# Point mutants of a nanobody modelled against ribosome hibernation promoting factor

The target was ribosome hibernation promoting factor from Pseudomonadota.

Target sequence: MQIPLQVTFRDIEHSDAVETRIREKAEKLQRYYDRIMGCRVVVEMPQRHKHQGKLHSVRIDLTVPGAELVANHTQHEDVYVAIRDAFDAMSRQLEDFARKQRGEVKTHTAPGGR

Starting nanobody sequence (numbered sequentially, not by an antibody scheme): QVQLQESGGGLVQAGGSLRLSCAASGNISSLKSMGWYRQAPGKEREFVASIAAGGSAKYADSVKGRFTISRDNAKNTVYLQMNSLKPEDTAVYYCAVVLPGPGGYDFSIIYWGQGTQVTVSS

All structures and changes in binding described here were predicted by computation, and none was observed experimentally.

## 1. Y111S

With the starting nanobody as the baseline, Tyr111 in its CDR3 loop, which rested against target Ala67, was changed to serine. The mutation was predicted to be strongly deleterious and was discarded. The mutant could not be placed reliably on the target, suggesting that the aromatic ring supplied nonpolar coverage that a small polar side chain could not replace.

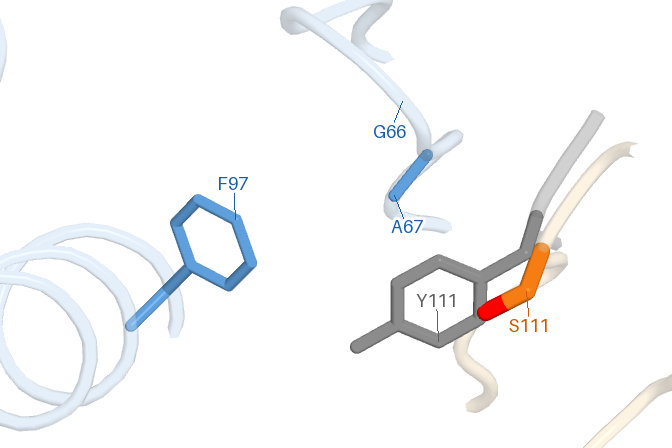
Y111S near target Gly66, Ala67 and Phe97, with the old side chain in gray, the new one in orange and target residues in blue. These views use one predicted model apiece and draw its polar contacts as dashes; the text goes by what most predictions agree on, which may be fewer bonds.

## 2. D106Y

Asp106 in CDR3, which formed a backbone-to-backbone hydrogen bond with target Asn72 and touched His73, was replaced by tyrosine. This was predicted to be neutral, and the baseline stood. Tyrosine kept those interactions and also leaned against Asn72, but the added contact apparently contributed little.

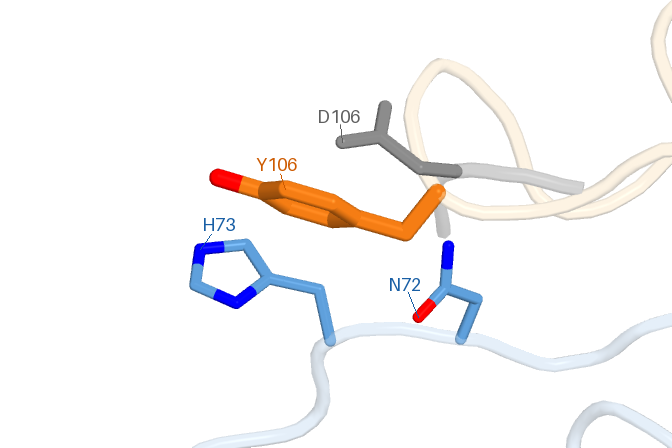
D106Y beside target Asn72 and His73.

## 3. D106S

The same aspartate, lying against target Asn72 and His73, was shortened to serine. The change was predicted to be harmless but offered no gain and was not kept. The main-chain bond to Asn72 survived while the His73 contact disappeared, implying that the latter was dispensable in this baseline.

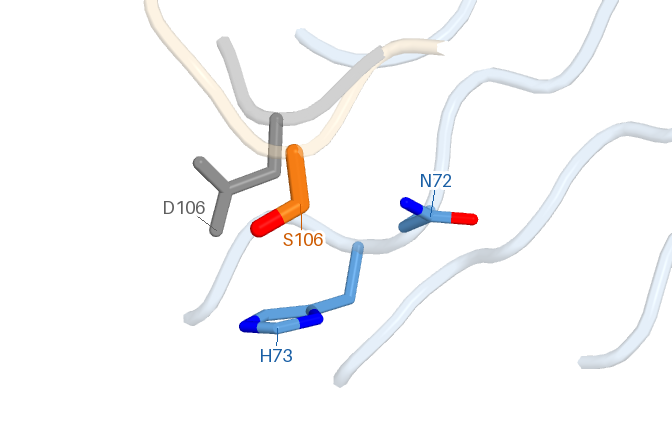
D106S with target Asn72 and His73.

## 4. D106Q

Glutamine was substituted for binder Asp106, the neighbour of target Asn72 and His73. Affinity was expected to stay about the same, so aspartate remained. Gln106 preserved the original contacts and added a hydrogen bond to the His73 backbone, while binder Pro102 lost contact with target Asp96. These changes may have offset each other, or the new bond may have been worth little in competition with water.

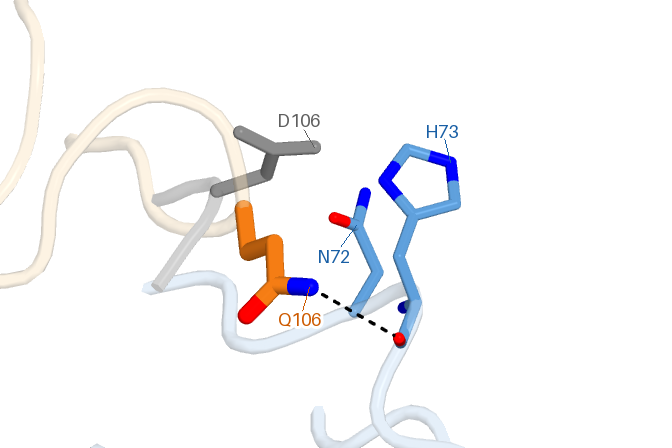
D106Q next to target Asn72 and His73.

## 5. I110E

Ile110 in CDR3, whose main chain was hydrogen-bonded to that of target Glu68, became glutamate. The mutant was a poorer predicted binder and was set aside. No dependable binding geometry emerged. Repulsion from Glu68 was one possible cause, as was the loss of a β-branched side chain that favors an extended backbone.

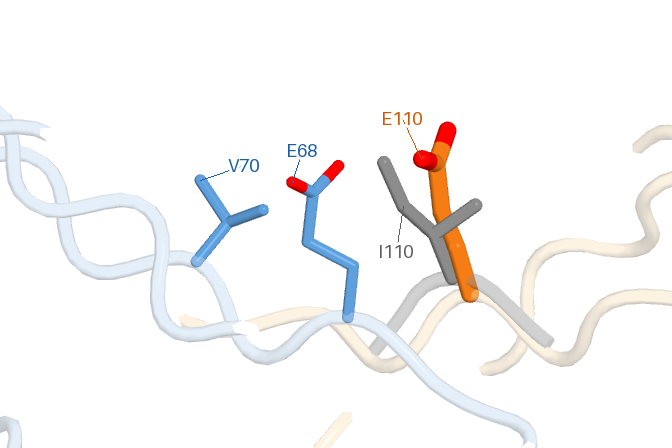
I110E with target Glu68 and Val70.

## 6. G101T

Gly101 in CDR3, which only grazed target Gln93, was mutated to threonine. The predicted effect was neutral, and glycine was retained. Thr101 settled against Gln93, and binder Phe107 gained contact with target Leu69. However, binder Pro102 no longer rested on target Gln93 and Asp96, nor binder Asp106 on target His73, so the loop seemed to have traded some contacts for others.

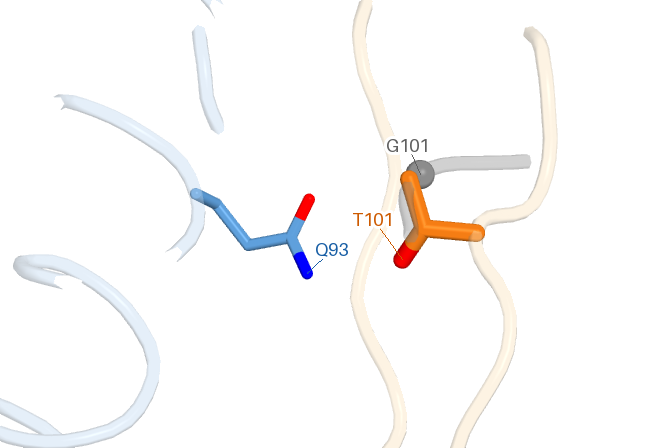
G101T beside target Gln93.

## 7. Y105P

Proline replaced Tyr105, a CDR3 residue with no persistent target contact. The mutation was predicted to be harmless, without any advantage, and was not adopted. Proline likewise made no lasting contact. The loop apparently tolerated both the loss of the aromatic ring and a more constrained backbone here.

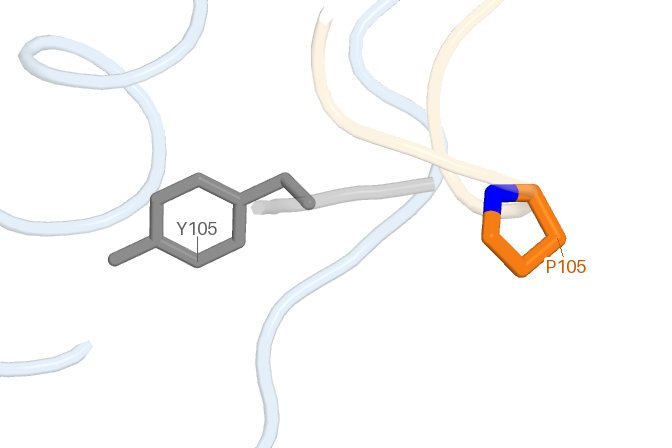
Y105P, with the old binder laid onto the new pose and no target residue close enough to be drawn.

## 8. I109R

Ile109 in CDR3, which nestled against target Leu69, was exchanged for arginine. This was expected to reduce affinity sharply, and the baseline was unchanged. The mutant had no well-defined position on the target. A long, charged side chain was probably costly to bury against leucine, where isoleucine had provided a hydrophobic match.

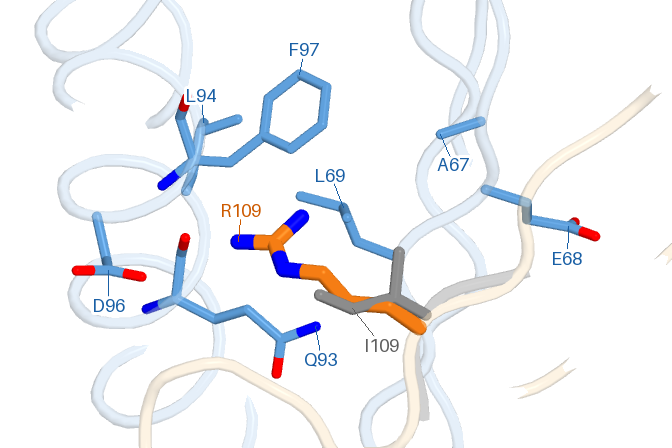
I109R laid onto the earlier design's pose, among target residues including Ala67, Leu69, Gln93 and Phe97.

## 9. I110L

Binder Ile110, the backbone partner of target Glu68, was changed to its isomer leucine. The substitution was predicted to be highly deleterious and was rejected. No reliable complex was obtained, so contacts could not explain the size of the effect. Leucine and glutamate both lack β-branching, which hinted that this position depended on side-chain shape and that hydrophobicity alone was insufficient.

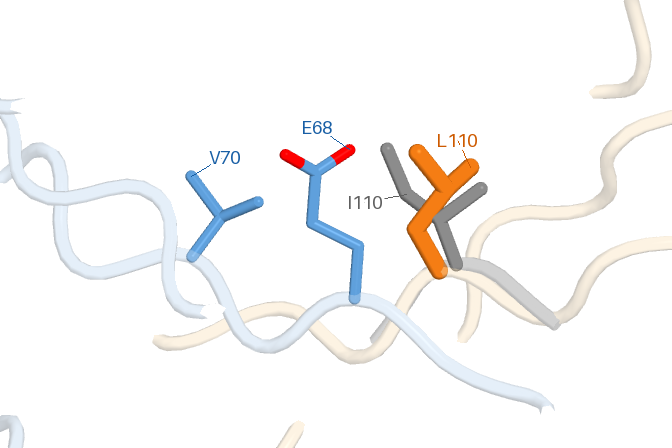
I110L near target Glu68 and Val70.

## 10. D106V

Valine took the place of binder Asp106, which bonded to the backbone of target Asn72 and lay against His73. The mutation was predicted to be harmful and was dropped. The binding arrangement became uncertain. Since tyrosine, serine and glutamine had been tolerated, loss of charge was an unlikely cause, and nonpolar branching close to the backbone may instead have disturbed the loop.

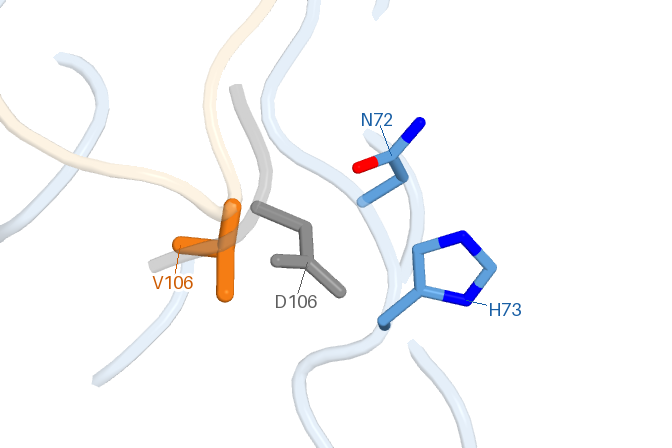
D106V with target Asn72 and His73.

## 11. I109A

Binder Ile109, in contact with target Leu69, was trimmed to alanine. The result was a poorer predicted binder, and isoleucine stayed. This mutant also lacked a trustworthy placement. Taken with I109R, it suggested that the site needed a nonpolar side chain with more bulk than a methyl group.

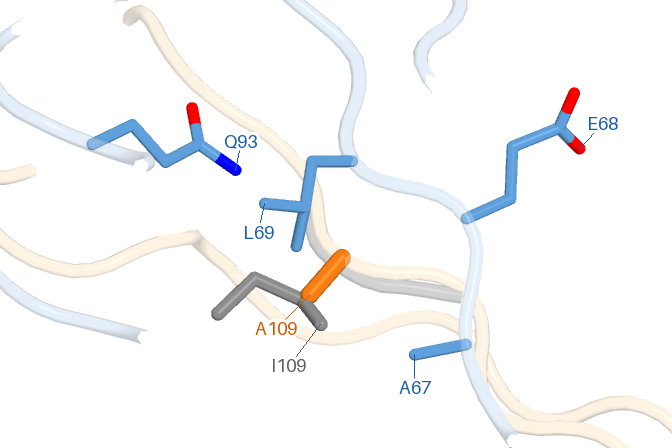
I109A among target Ala67, Glu68, Leu69 and Gln93.

## 12. Y105G

Binder Tyr105, which did not consistently touch the target, was reduced to glycine. The change was predicted to be neutral and was not carried forward. Glycine formed no stable contact either. With both rigid proline and flexible glycine accepted, this position appeared to act mainly as a connector.

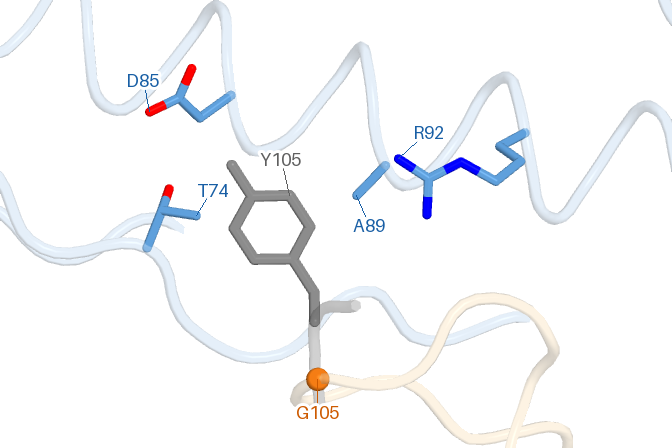
Y105G with target Thr74, Asp85, Ala89 and Arg92.

## 13. S108Y

Ser108 in CDR3 was mutated to tyrosine. Its backbone had formed hydrogen bonds with the main chain of target Val70 and with target Gln93. The mutation was predicted to be beneficial, and this mutant became the baseline. Tyr108 kept the Val70 bond, though not the one to Gln93, while its side chain lay over Val70 and hydrogen-bonded to target Arg59. The ring probably reinforced the backbone pairing by covering a nonpolar surface that serine had left exposed.

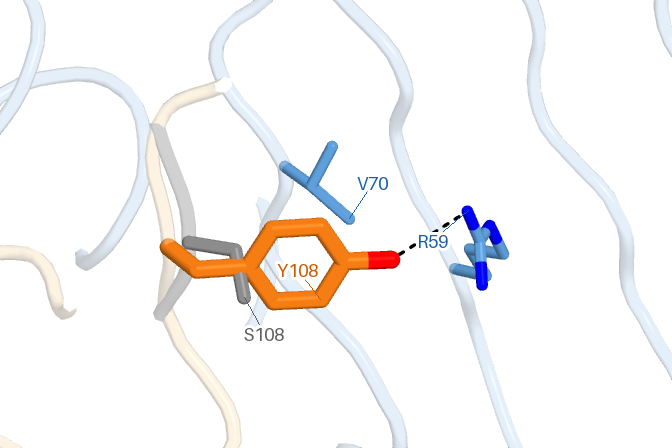
S108Y beside target Arg59 and Val70.

## 14. I109L

In the S108Y baseline, binder Ile109, which sat against target Leu69, was replaced by leucine. The mutation was expected to reduce affinity and was not retained. Leu109 touched target Phe97 as well as Leu69, so the contacts did not account for the decline. Isoleucine's β-branched shape, absent from arginine, alanine and leucine alike, may have better supported the extended strand.

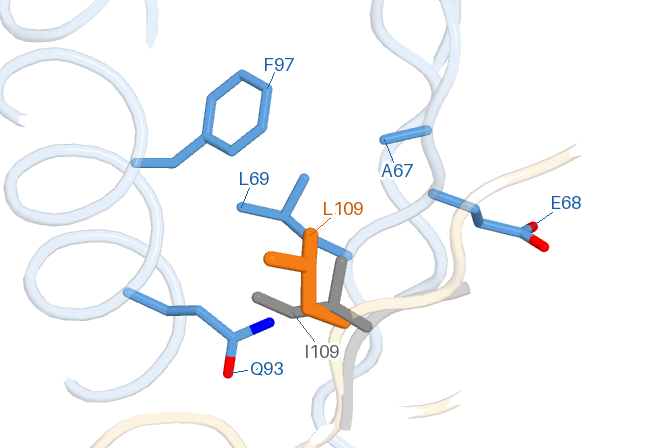
I109L among target residues including Ala67, Leu69 and Phe97.

## 15. G101L

Leucine was introduced into the S108Y baseline at Gly101, which made only glancing contact with target Gln93. This mutant was a better predicted binder, making G101L/S108Y the baseline.

Leu101 rested on Gln93, and binder Pro102 exchanged its packing against that residue for a hydrogen bond from its backbone. Binder Ile109 gained contact with target Ala67 and Phe97, while binder Gln1 lost a hydrogen bond to the Phe97 backbone and binder Tyr111 ceased to lean on Phe97. Threonine had also reached Gln93 without benefit, albeit before S108Y, so the gain may have come from leucine's larger nonpolar surface or the accompanying rearrangement.

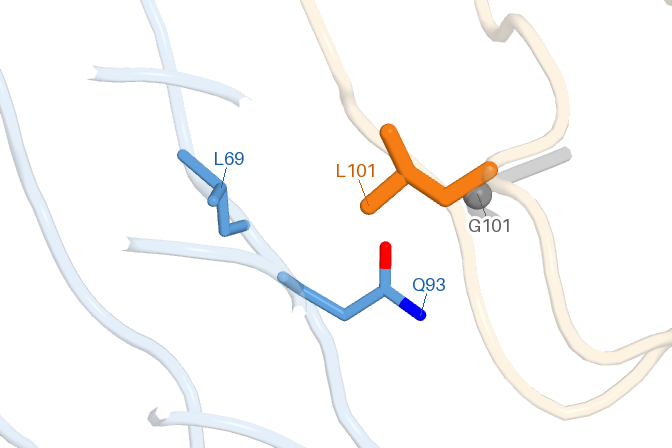
G101L near target Leu69 and Gln93.

## 16. Y108T

Binder Tyr108 was changed to threonine. In this baseline it covered target Val70 and paired with its backbone, although the Arg59 bond was no longer evident. The mutation was predicted to be deleterious, so tyrosine was kept. Thr108 maintained the backbone bond but lost the packing against Val70, and a new contact between binder Tyr105 and target His73 did not compensate. The results for serine and threonine together pointed to coverage of Val70 as tyrosine's likely contribution.

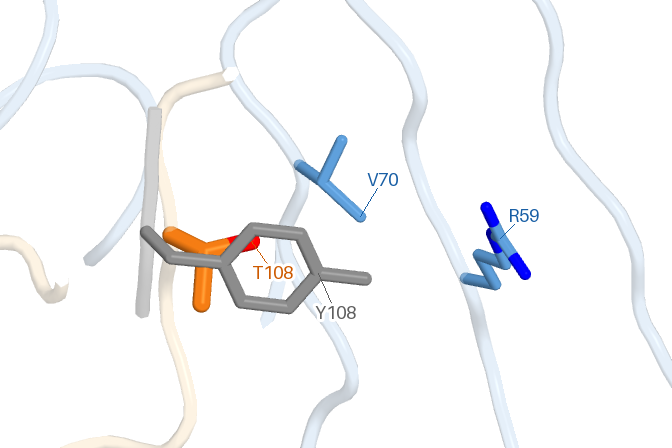
Y108T with target Arg59 and Val70.

## 17. D106R

Binder Asp106, which in the G101L/S108Y baseline touched target Asn72 and bonded to its backbone, was replaced by arginine. This was expected to enhance affinity, and the mutation was kept. Arg106 preserved the backbone bond and extended along both Asn72 and His73. Tyrosine had made the same contacts to neutral effect, so packing alone did not explain the gain. Arginine's positive charge or flexibility may have mattered, as may the changed baseline.

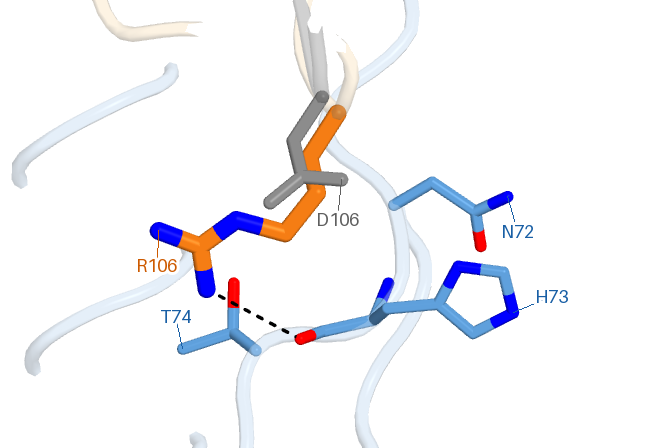
D106R beside target Asn72, His73 and Thr74.

## Final design and target preferences

The best design was G101L/D106R/S108Y, a far better predicted binder than the starting nanobody, with an interface modelled at moderate confidence.

Final sequence: QVQLQESGGGLVQAGGSLRLSCAASGNISSLKSMGWYRQAPGKEREFVASIAAGGSAKYADSVKGRFTISRDNAKNTVYLQMNSLKPEDTAVYYCAVVLPLPGGYRFYIIYWGQGTQVTVSS

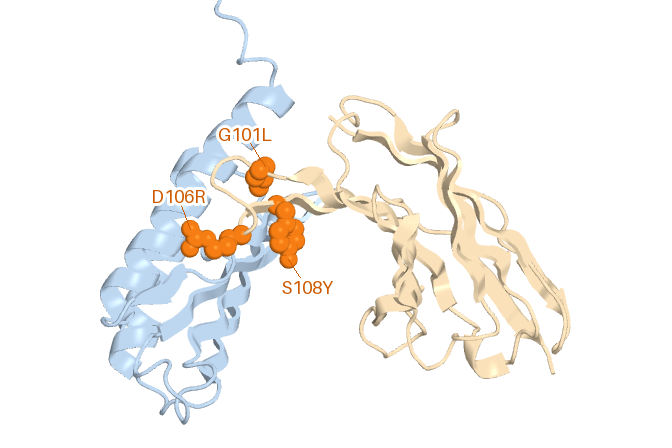
The whole final complex, with the target in pale blue, the binder in pale orange and the G101L/D106R/S108Y side chains as orange spheres.

The predictions favored a binder that ran as an extended strand alongside target Gly66 to Asn72. Binder residues 106, 108, 110 and framework Trp112 paired through backbone hydrogen bonds with target Asn72, Val70, Glu68 and Gly66, respectively. Between them, hydrophobic binder side chains met the target: Phe107 at Ala71 and Ala89, Ile109 at Ala67, Leu69 and Phe97, and Tyr111 at Ala67. Phe107 and Trp112 were never varied, so their importance was inferred from contacts alone.

The preferred binder side chains were isoleucine at 109 and 110, an aromatic ring at 108 and 111, leucine at 101 against target Gln93, and arginine at 106 beside target Asn72 and His73. Position 105 was permissive. The predictions argued against shrinking residues 108, 109 or 111, placing arginine at 109 or glutamate at 110, and putting valine at 106. Even leucine was a poor predicted substitute for either isoleucine, suggesting that the centre of this interface needed a particular shape as well as nonpolar chemistry.